# A nanobody against ribosomal protein bS20

The surface that this nanobody covered on bS20, a small ribosomal subunit protein from Chlamydiota, was mostly helical, with lysines and arginines lying beside a patch of nonpolar side chains.

Target sequence: MAEDTAPKAAKKKAVVKVKKPSALKRNLQSEKKRLRNRSYRASVLTSIRAFESSLNQKEAPEAIKTKLNTIYSLMDKGVKKGVYKPQKAARTKARLTARTSK

Starting nanobody sequence: QVKLEESGGGLVQAGGSLRLSCAASERTDDFDVMAWFRQAPGAEREFVAVINIGIGTTYYADSVKGRFTISRDNAKVTVYLQMNNLKREDTAVYFCAVEDSLVPTEREKDYQYWGQGTQVTVSS

Predicted complex (target, then binder):
Amino acid sequence: MAEDTAPKAAKKKAVVKVKKPSALKRNLQSEKKRLRNRSYRASVLTSIRAFESSLNQKEAPEAIKTKLNTIYSLMDKGVKKGVYKPQKAARTKARLTARTSK
Amino acid sequence: QVKLEESGGGLVQAGGSLRLSCAASERTDDFDVMAWFRQAPGAEREFVAVINIGIGTTYYADSVKGRFTISRDNAKVTVYLQMNNLKREDTAVYFCAVEDSLVPTEREKDYQYWGQGTQVTVSS
């Protein structure tokens, strides 16, 4: 359902604008956190890549398990640091573990 | 919420090629897994290909291995499906989908957001 006038100017509600110094400061802080989280995520992805390589090369089960344990720790710490949502970490761990079965 | 925009579908002769694109509208940064599924008339939707955008890991359905290539752009929010040597059985509506984990999955039920689909028709 669409209404050509429907956004009802409400998108232009009486408000608005509000580029305050606080908002700018918050934007800069959010960008700084985003950059730190990017670095953490890159290290996690490197660990996942190493794990996948170990599976493809059919390395010994103990070596694969050690890499999996490292990733579990990184996911749990990533949740604690706010890098990942808990559900994303849980899904990721479950899927990696499922790939070691068989 | 994320919105997915597919493009690149159309009519092509058997043996030809098409390239599909799927772009995620600006949104959360957390979706690293994007996939293509397809649904032929009268059939169940089936997995085609999946990529982890961050590390580039890919998997393909057996029916498309060697002919289709999934890839990503450097900005990591657009995924492509290059389809070569197209066959009549490739005729379908192609859907892109995303899911919130770091590990690719072929299971349709794992995907949280879906595009509207783009029609690919392969004529003889």
């Amino acid at each position: 359902m669409a209404e050509d006038t429907a956004p009802k100017a409400a998108k232009k509600k009486a408000v608005v604008k509000v580029k305050k110094p606080s908002a700018l400061k918050r934007n800069l802080q959010s960008e700084k956190k985003r950059l730190r989280n990017r670095s953490y995520r890159a290290s996690v992805l490197t660990s996942i890549r190493a794990f996948e390589s170990s599976l493809n090369q059919k390395e010994a089960p103990e070596a694969i398990k050690t890499k999996l344990n490292t990733i579990y720790s990184l996911m749990d710490k990533g949740v604690k640091k706010g890098v990942y949502k808990p559900q994303k970490a849980a899904r990721t761990k479950a899927r990696l573990t499922a790939r070691t079965s068989k | 919420q994320v919105k997915l925009e597919e493009s690149g579908g159309g009519l092509v002769q058997a043996g030809g090629s098409l390239r599909l694109s799927c772009a995620a509208s600006e949104r959360t940064d957390d979706f690293d897994v994007m996939a293509w599924f397809r649904q032929a008339p009268g059939a169940e939707r089936e997995f085609v290909a999946v990529i982890n955008i961050g590390i580039g890991t890919t998997y393909y359905a057996d029916s498309v291995k060697g002919r289709f290539t999934i890839s990503r752009d450097n900005a990591k929010v657009t995924v492509y499906l290059q389809m070569n040597n197209l066959k009549r059985e490739d005729t379908a509506v192609y859907f892109c989908a995303v899911e919130d984990s770091l590990v690719p999955t072929e299971r349709e039920k794992d995907y949280q957001y879906w595009g509207q689909g783009t029609q690919v028709t392969v004529s003889s």

Residues were numbered sequentially along each chain, not by an antibody scheme. All structures and binding outcomes were computed rather than measured. Each trial mutated the best design so far, called the reference, and was compared with it.

## The three CDR loops

Trial 1 combined D30I in CDR1 with N52Y in CDR2, and predicted binding deteriorated. Binder position 30 kept its backbone hydrogen bond to target K88, while the tyrosine packed against target L45, which the asparagine had only grazed. These contacts did not explain the loss, and neither mutation was tested alone.

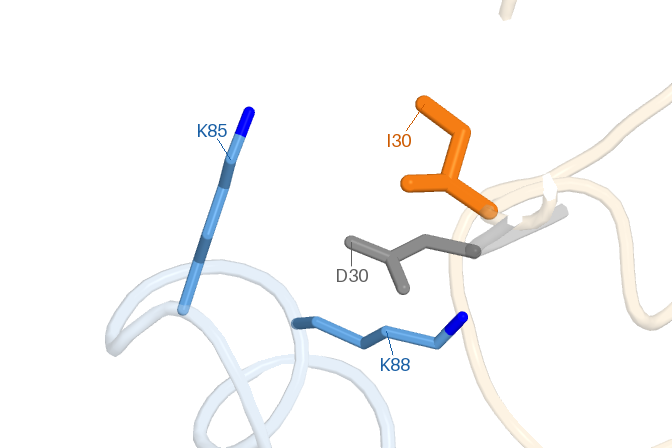
D30I is shown near target K85 and K88, with the old side chain in gray, the new one in orange and target residues in blue. These views use one predicted model apiece and draw its polar contacts as dashes; the description keeps to bonds found in a majority of the models.

In trial 2, T105V in CDR3 left the modelled interface plausibly as stable as before. Threonine had brushed target R95, and the similarly shaped valine rested against it more fully, without evident benefit.

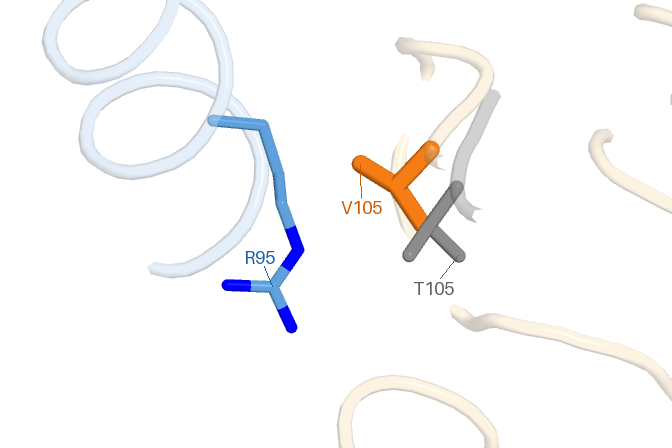
T105V is shown with target R95.

For E99M in CDR3, trial 3, the predicted outcome was a loss. The glutamate had formed a salt bridge with target R95, whereas methionine made only glancing contact with R91 and R95. A neutral side chain was probably a poor substitute for a carboxylate beside these arginines.

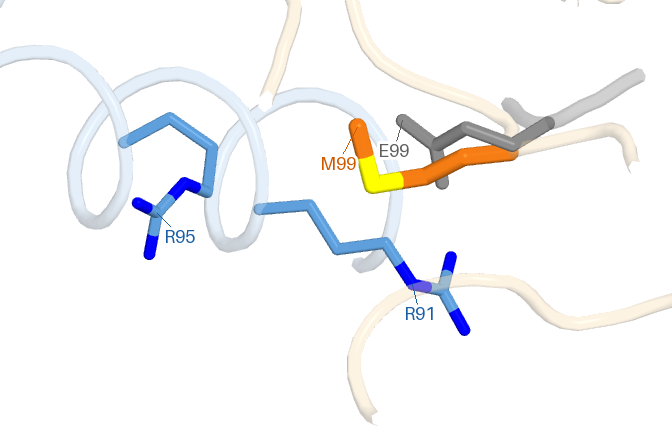
E99M is shown with target R91 and R95.

The I55W variant of trial 4 looked, in prediction, like neither a better nor a worse binder. In CDR2, isoleucine had packed against target L45 and R49. Tryptophan kept those contacts, reached T46 and hydrogen-bonded to the L45 backbone. Elsewhere, binder D110 gained a backbone hydrogen bond to target R91, and binder D100 lost its salt bridge to that arginine. The larger ring was accommodated but not adopted.

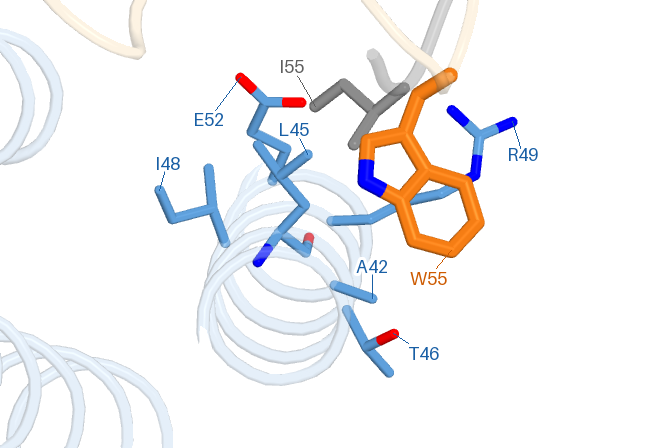
I55W is shown with target residues including L45, T46 and R49.

With D32Q in CDR1 and D100Y in CDR3, trial 5, the binder was predicted to bind less tightly. Both aspartates had formed salt bridges with target K88, and D100 had also engaged target R91. Glutamine found no lasting contact, and tyrosine scarcely reached K88. Loosening the hold on this lysine may have been costly, but the effects of the two mutations could not be separated.

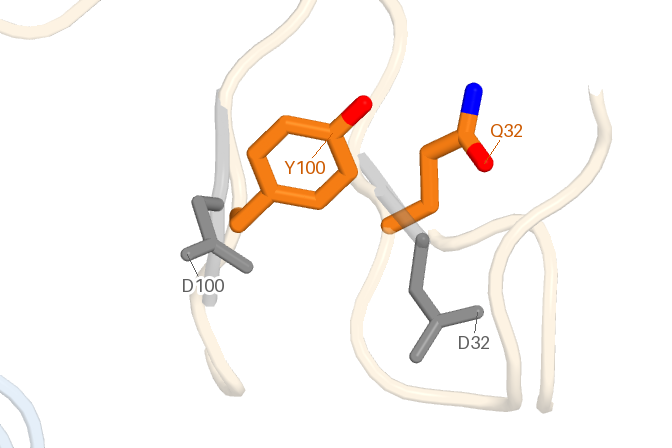
D100Y and D32Q are shown with the old binder laid onto the new pose and no target residue close enough to draw.

## CDR3 between the nonpolar patch and the arginines

Trial 6 introduced L102M, and predicted binding held steady. Leucine had nestled among target L45, I48, M75, Y84, K88 and T92, with a backbone hydrogen bond to T92. Methionine preserved all of this and reached V44, while binder I55 gained a backbone hydrogen bond to target R49. The pocket seemed to accept another flexible, nonpolar side chain, and leucine stayed.

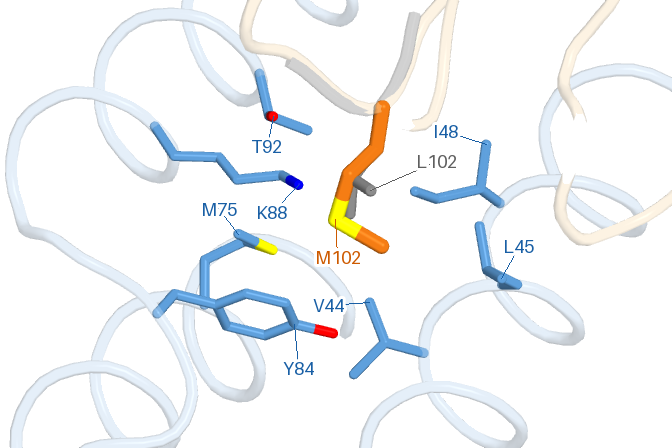
L102M is shown among target V44, L45, I48, M75, Y84, K88 and T92.

After E99R in trial 7, the modelled interface was plausibly far less stable. The variant could not be placed on the target with confidence, so its contacts were unknown. Replacing the acidic partner of target R95 with another arginine presumably turned attraction into repulsion.

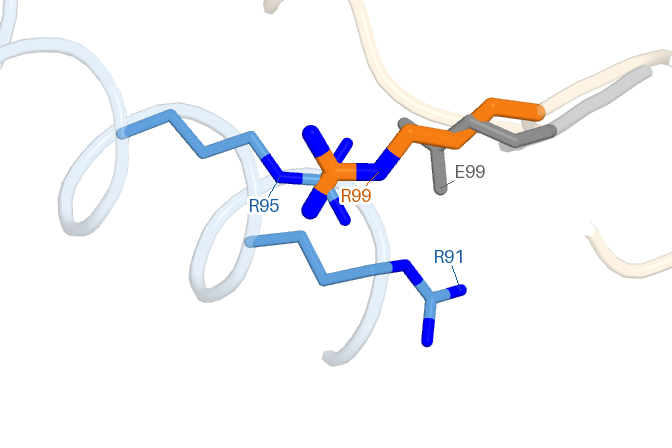
E99R is shown near target R91 and R95, with the variant laid onto the earlier design's pose.

For D100N in trial 8, the predicted outcome was a gain, and this variant became the reference. Asparagine still packed against target K88 but gave up the aspartate's salt bridges to K88 and R91 and its backbone hydrogen bond to R91. Binder D110 picked up a backbone hydrogen bond to target R91. The contacts did not fully explain the gain, though a neutral amide may have eased the crowding of negative charge next to binder E99.

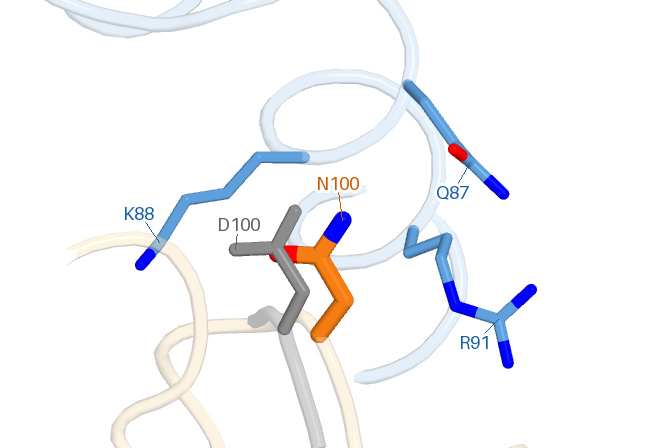
D100N is shown with target Q87, K88 and R91.

The E99S variant of trial 9 was predicted to be a far worse binder. In the new reference, the glutamate formed salt bridges with both target R91 and R95. Serine offered only a hydrogen bond to R95, and binder D110 lost its backbone hydrogen bond to R91. Together with the methionine and arginine results, this suggested that polarity was not enough and the position needed a negative charge.

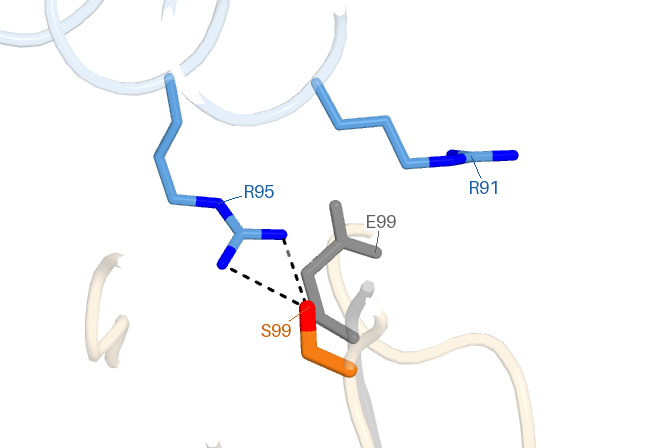
E99S is shown with target R91 and R95.

With L102Q in trial 10, the binder was expected to bind much less tightly. Glutamine kept the backbone hydrogen bond to target T92, hydrogen-bonded to Y84 and touched L45, but lost leucine's packing against I48 and M75. The new hydrogen bond probably could not repay the cost of putting an amide in a largely nonpolar pocket.

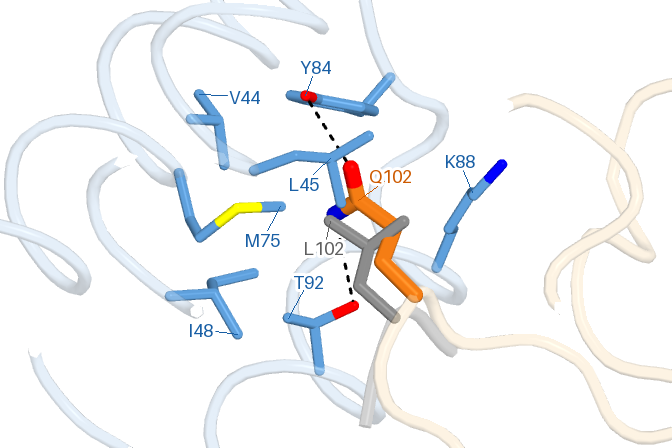
L102Q is shown among target residues including I48, M75, Y84 and T92.

## CDR3 along the helix bearing target T92 and R95

Trial 11 introduced V103I in CDR3, and predicted binding improved. Valine had packed against target R95 and L96, and isoleucine extended that contact to I48 and R99. Binder Y59 in CDR2 also gained a hydrogen bond to target E52. The extra carbon likely filled space between the target's helices, and V103I joined D100N in the reference.

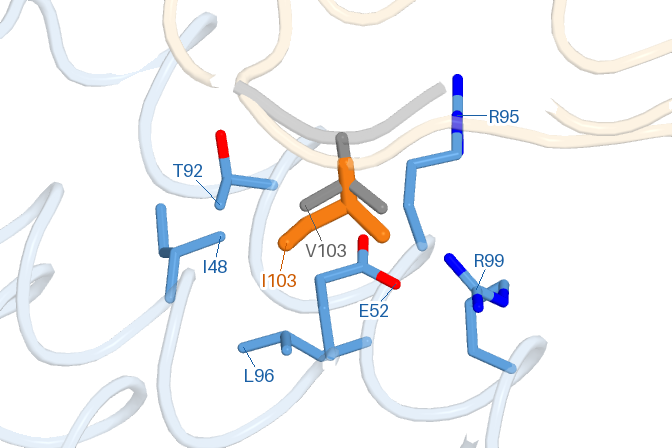
V103I is shown with target residues including I48, R95, L96 and R99.

After S101D in trial 12, the modelled interface was plausibly much less stable. Serine had sat against target R91 and T92. Aspartate formed salt bridges with R91 and R95 and a hydrogen bond to T92, and binder I103 gained contacts with T92 and R95. However, binder L102 lost its backbone hydrogen bond to target T92, and binder D110 no longer packed against R95. The attractive new charge pairs seemed to come at the expense of the loop's seating.

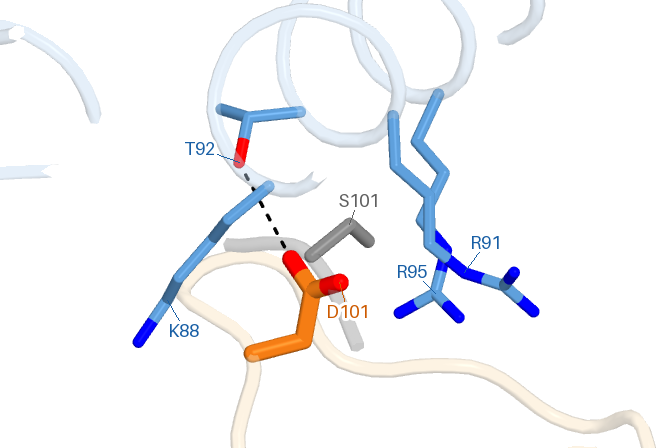
S101D is shown with target K88, R91, T92 and R95.

For S101T in trial 13, the predicted outcome was a large loss. Threonine packed against target R91 and R95 and hydrogen-bonded to R95, but lost serine's contact with T92. Binder I103 gained a backbone hydrogen bond to target R95, while the bond between binder Y59 and target E52 disappeared. Even an added methyl group may have been enough to shift the loop.

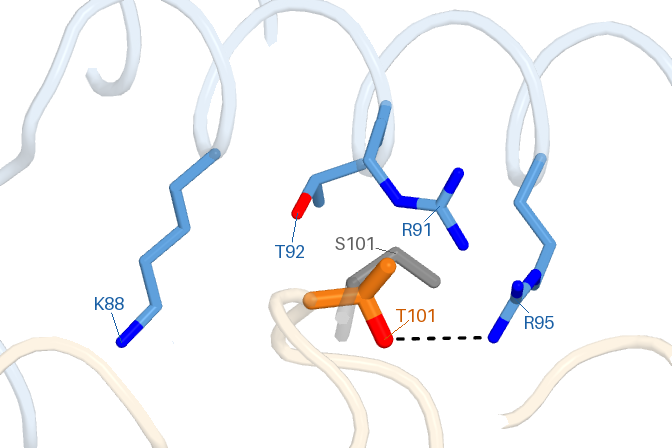
S101T is shown with target K88, R91, T92 and R95.

The D110N variant of trial 14 looked, in prediction, about as good a binder as the reference, which was retained. This CDR3 aspartate had met target R95 through packing, a salt bridge and a backbone hydrogen bond. Asparagine still packed against R95 and hydrogen-bonded to it, with a backbone hydrogen bond now to R91, against which binder E99 also packed. The charge at position 110 appeared dispensable when an amide maintained the polar contact.

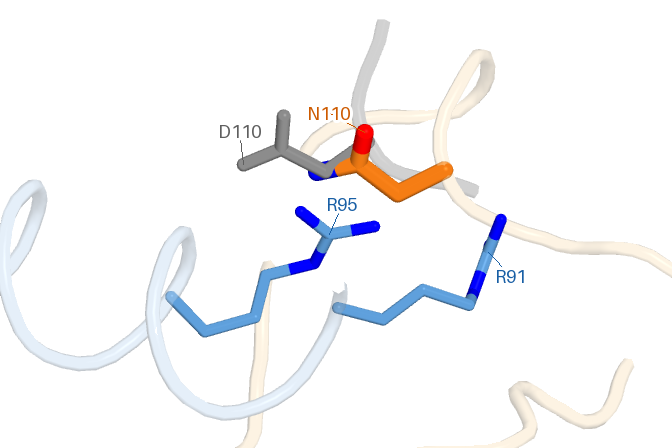
D110N is shown with target R91 and R95.

With L102F in trial 15, the binder was predicted to bind far less tightly. Phenylalanine kept leucine's contacts and added target R41, V44 and L45. Binder D32 gained a salt bridge to target R41, but binder Y59 lost its hydrogen bond to target E52. Since methionine had been tolerated, the bulky, rigid ring probably fitted the pocket poorly despite touching more of it.

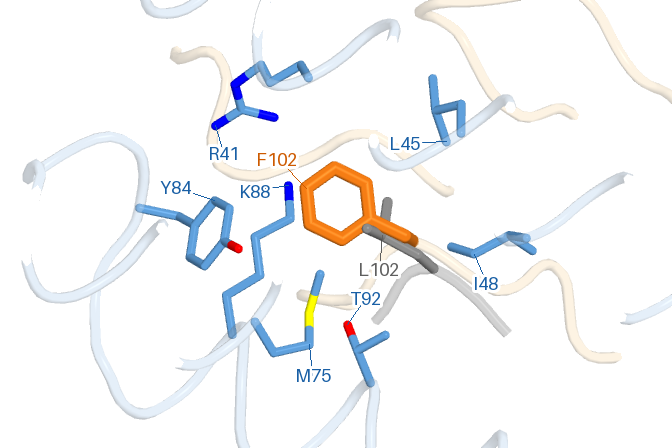
L102F is shown among target R41, L45, I48, M75, Y84, K88 and T92.

Trial 16 introduced I103D, and predicted binding deteriorated sharply. Isoleucine had lain against target I48, R95, L96 and R99, whereas the variant yielded no reliable bound structure. Despite the nearby arginines, the site seemed to call for nonpolar packing, which a short, charged side chain could not supply.

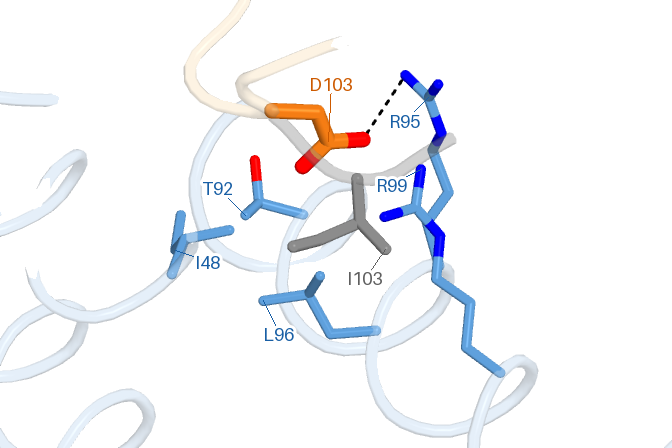
I103D is shown near target I48, T92, R95, L96 and R99.

After S101L in trial 17, the modelled interface was plausibly far less stable. No trustworthy binding arrangement emerged to compare with serine's fit against target R91 and T92. Acidic, polar and nonpolar replacements had now all fared badly, and all were larger than serine, which pointed to limited room.

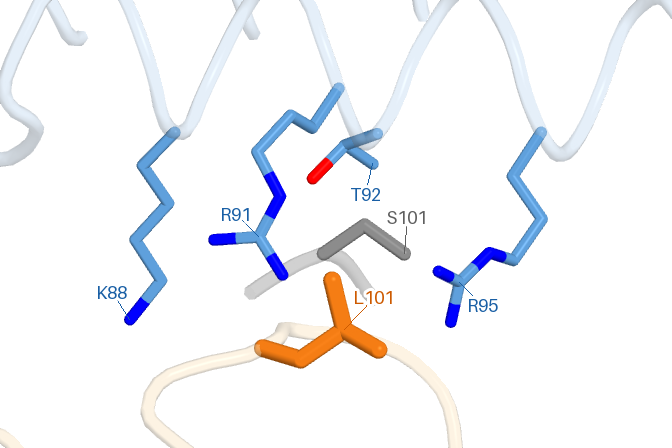
S101L is shown near target K88, R91, T92 and R95.

For M34A in CDR1 with E99D in CDR3, trial 18, the predicted outcome was a gain, and both mutations were kept. Neither side chain at binder position 34 made sustained contact with the target. Aspartate at position 99 retained the salt bridges to target R91 and R95, consistent with a need for negative charge. The unchanged contacts did not explain the gain, and neither mutation could be credited alone.

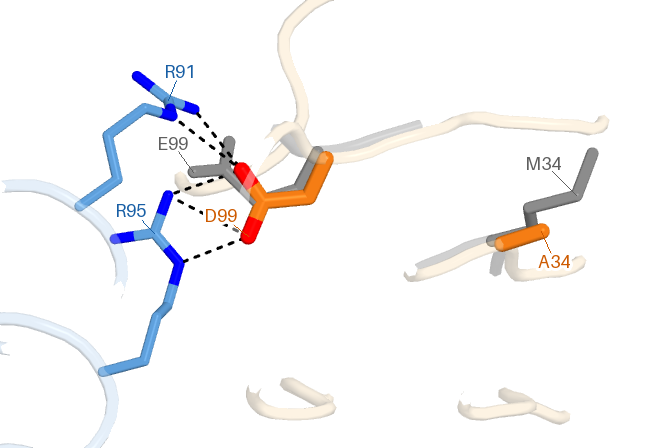
E99D and M34A are shown, along with target R91 and R95.

## The interface as a whole

The best design carried M34A, E99D, D100N and V103I. It was predicted to bind far better than the starting nanobody, and its interface was modelled with confidence.

Final nanobody sequence: QVKLEESGGGLVQAGGSLRLSCAASERTDDFDVAAWFRQAPGAEREFVAVINIGIGTTYYADSVKGRFTISRDNAKVTVYLQMNNLKREDTAVYFCAVDNSLIPTEREKDYQYWGQGTQVTVSS

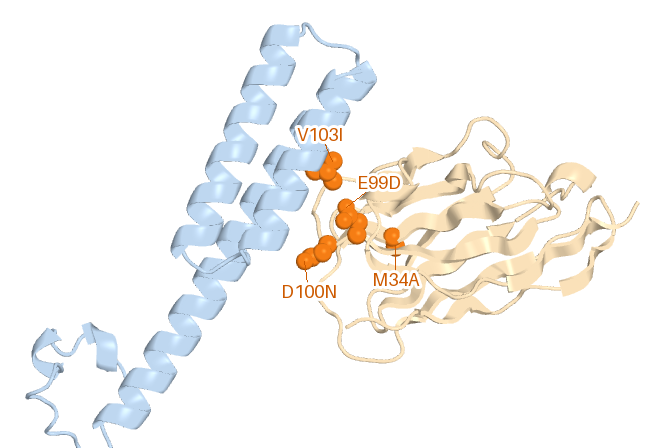
The final complex is shown with the target in pale blue, the binder in pale orange and side chains that differ from the start as orange spheres.

CDR3 carried most of the interface. The predictions favored an acid at binder position 99 facing target R91 and R95, neutral asparagine over aspartate at 100 beside target K88, and a small serine at 101. They favored leucine or methionine at 102, in the pocket lined by target I48, M75 and Y84, and isoleucine at 103 against target I48 and L96. Binder position 110 accepted either aspartate or asparagine beside target R95. Around this core, binder D32 paired with target K88, binder I55 covered target L45, I48 and R49, and binder T57 and Y59 hydrogen-bonded to target E52, although these contacts were less thoroughly tested.

The changes to avoid, according to the predictions, were a neutral or positive residue at binder position 99, a larger side chain at 101, an amide or aromatic ring at 102, and an acid at 103. Basic as this surface was, the models favored precisely placed negative charge and well-fitted aliphatic side chains over simply adding acids or bulk.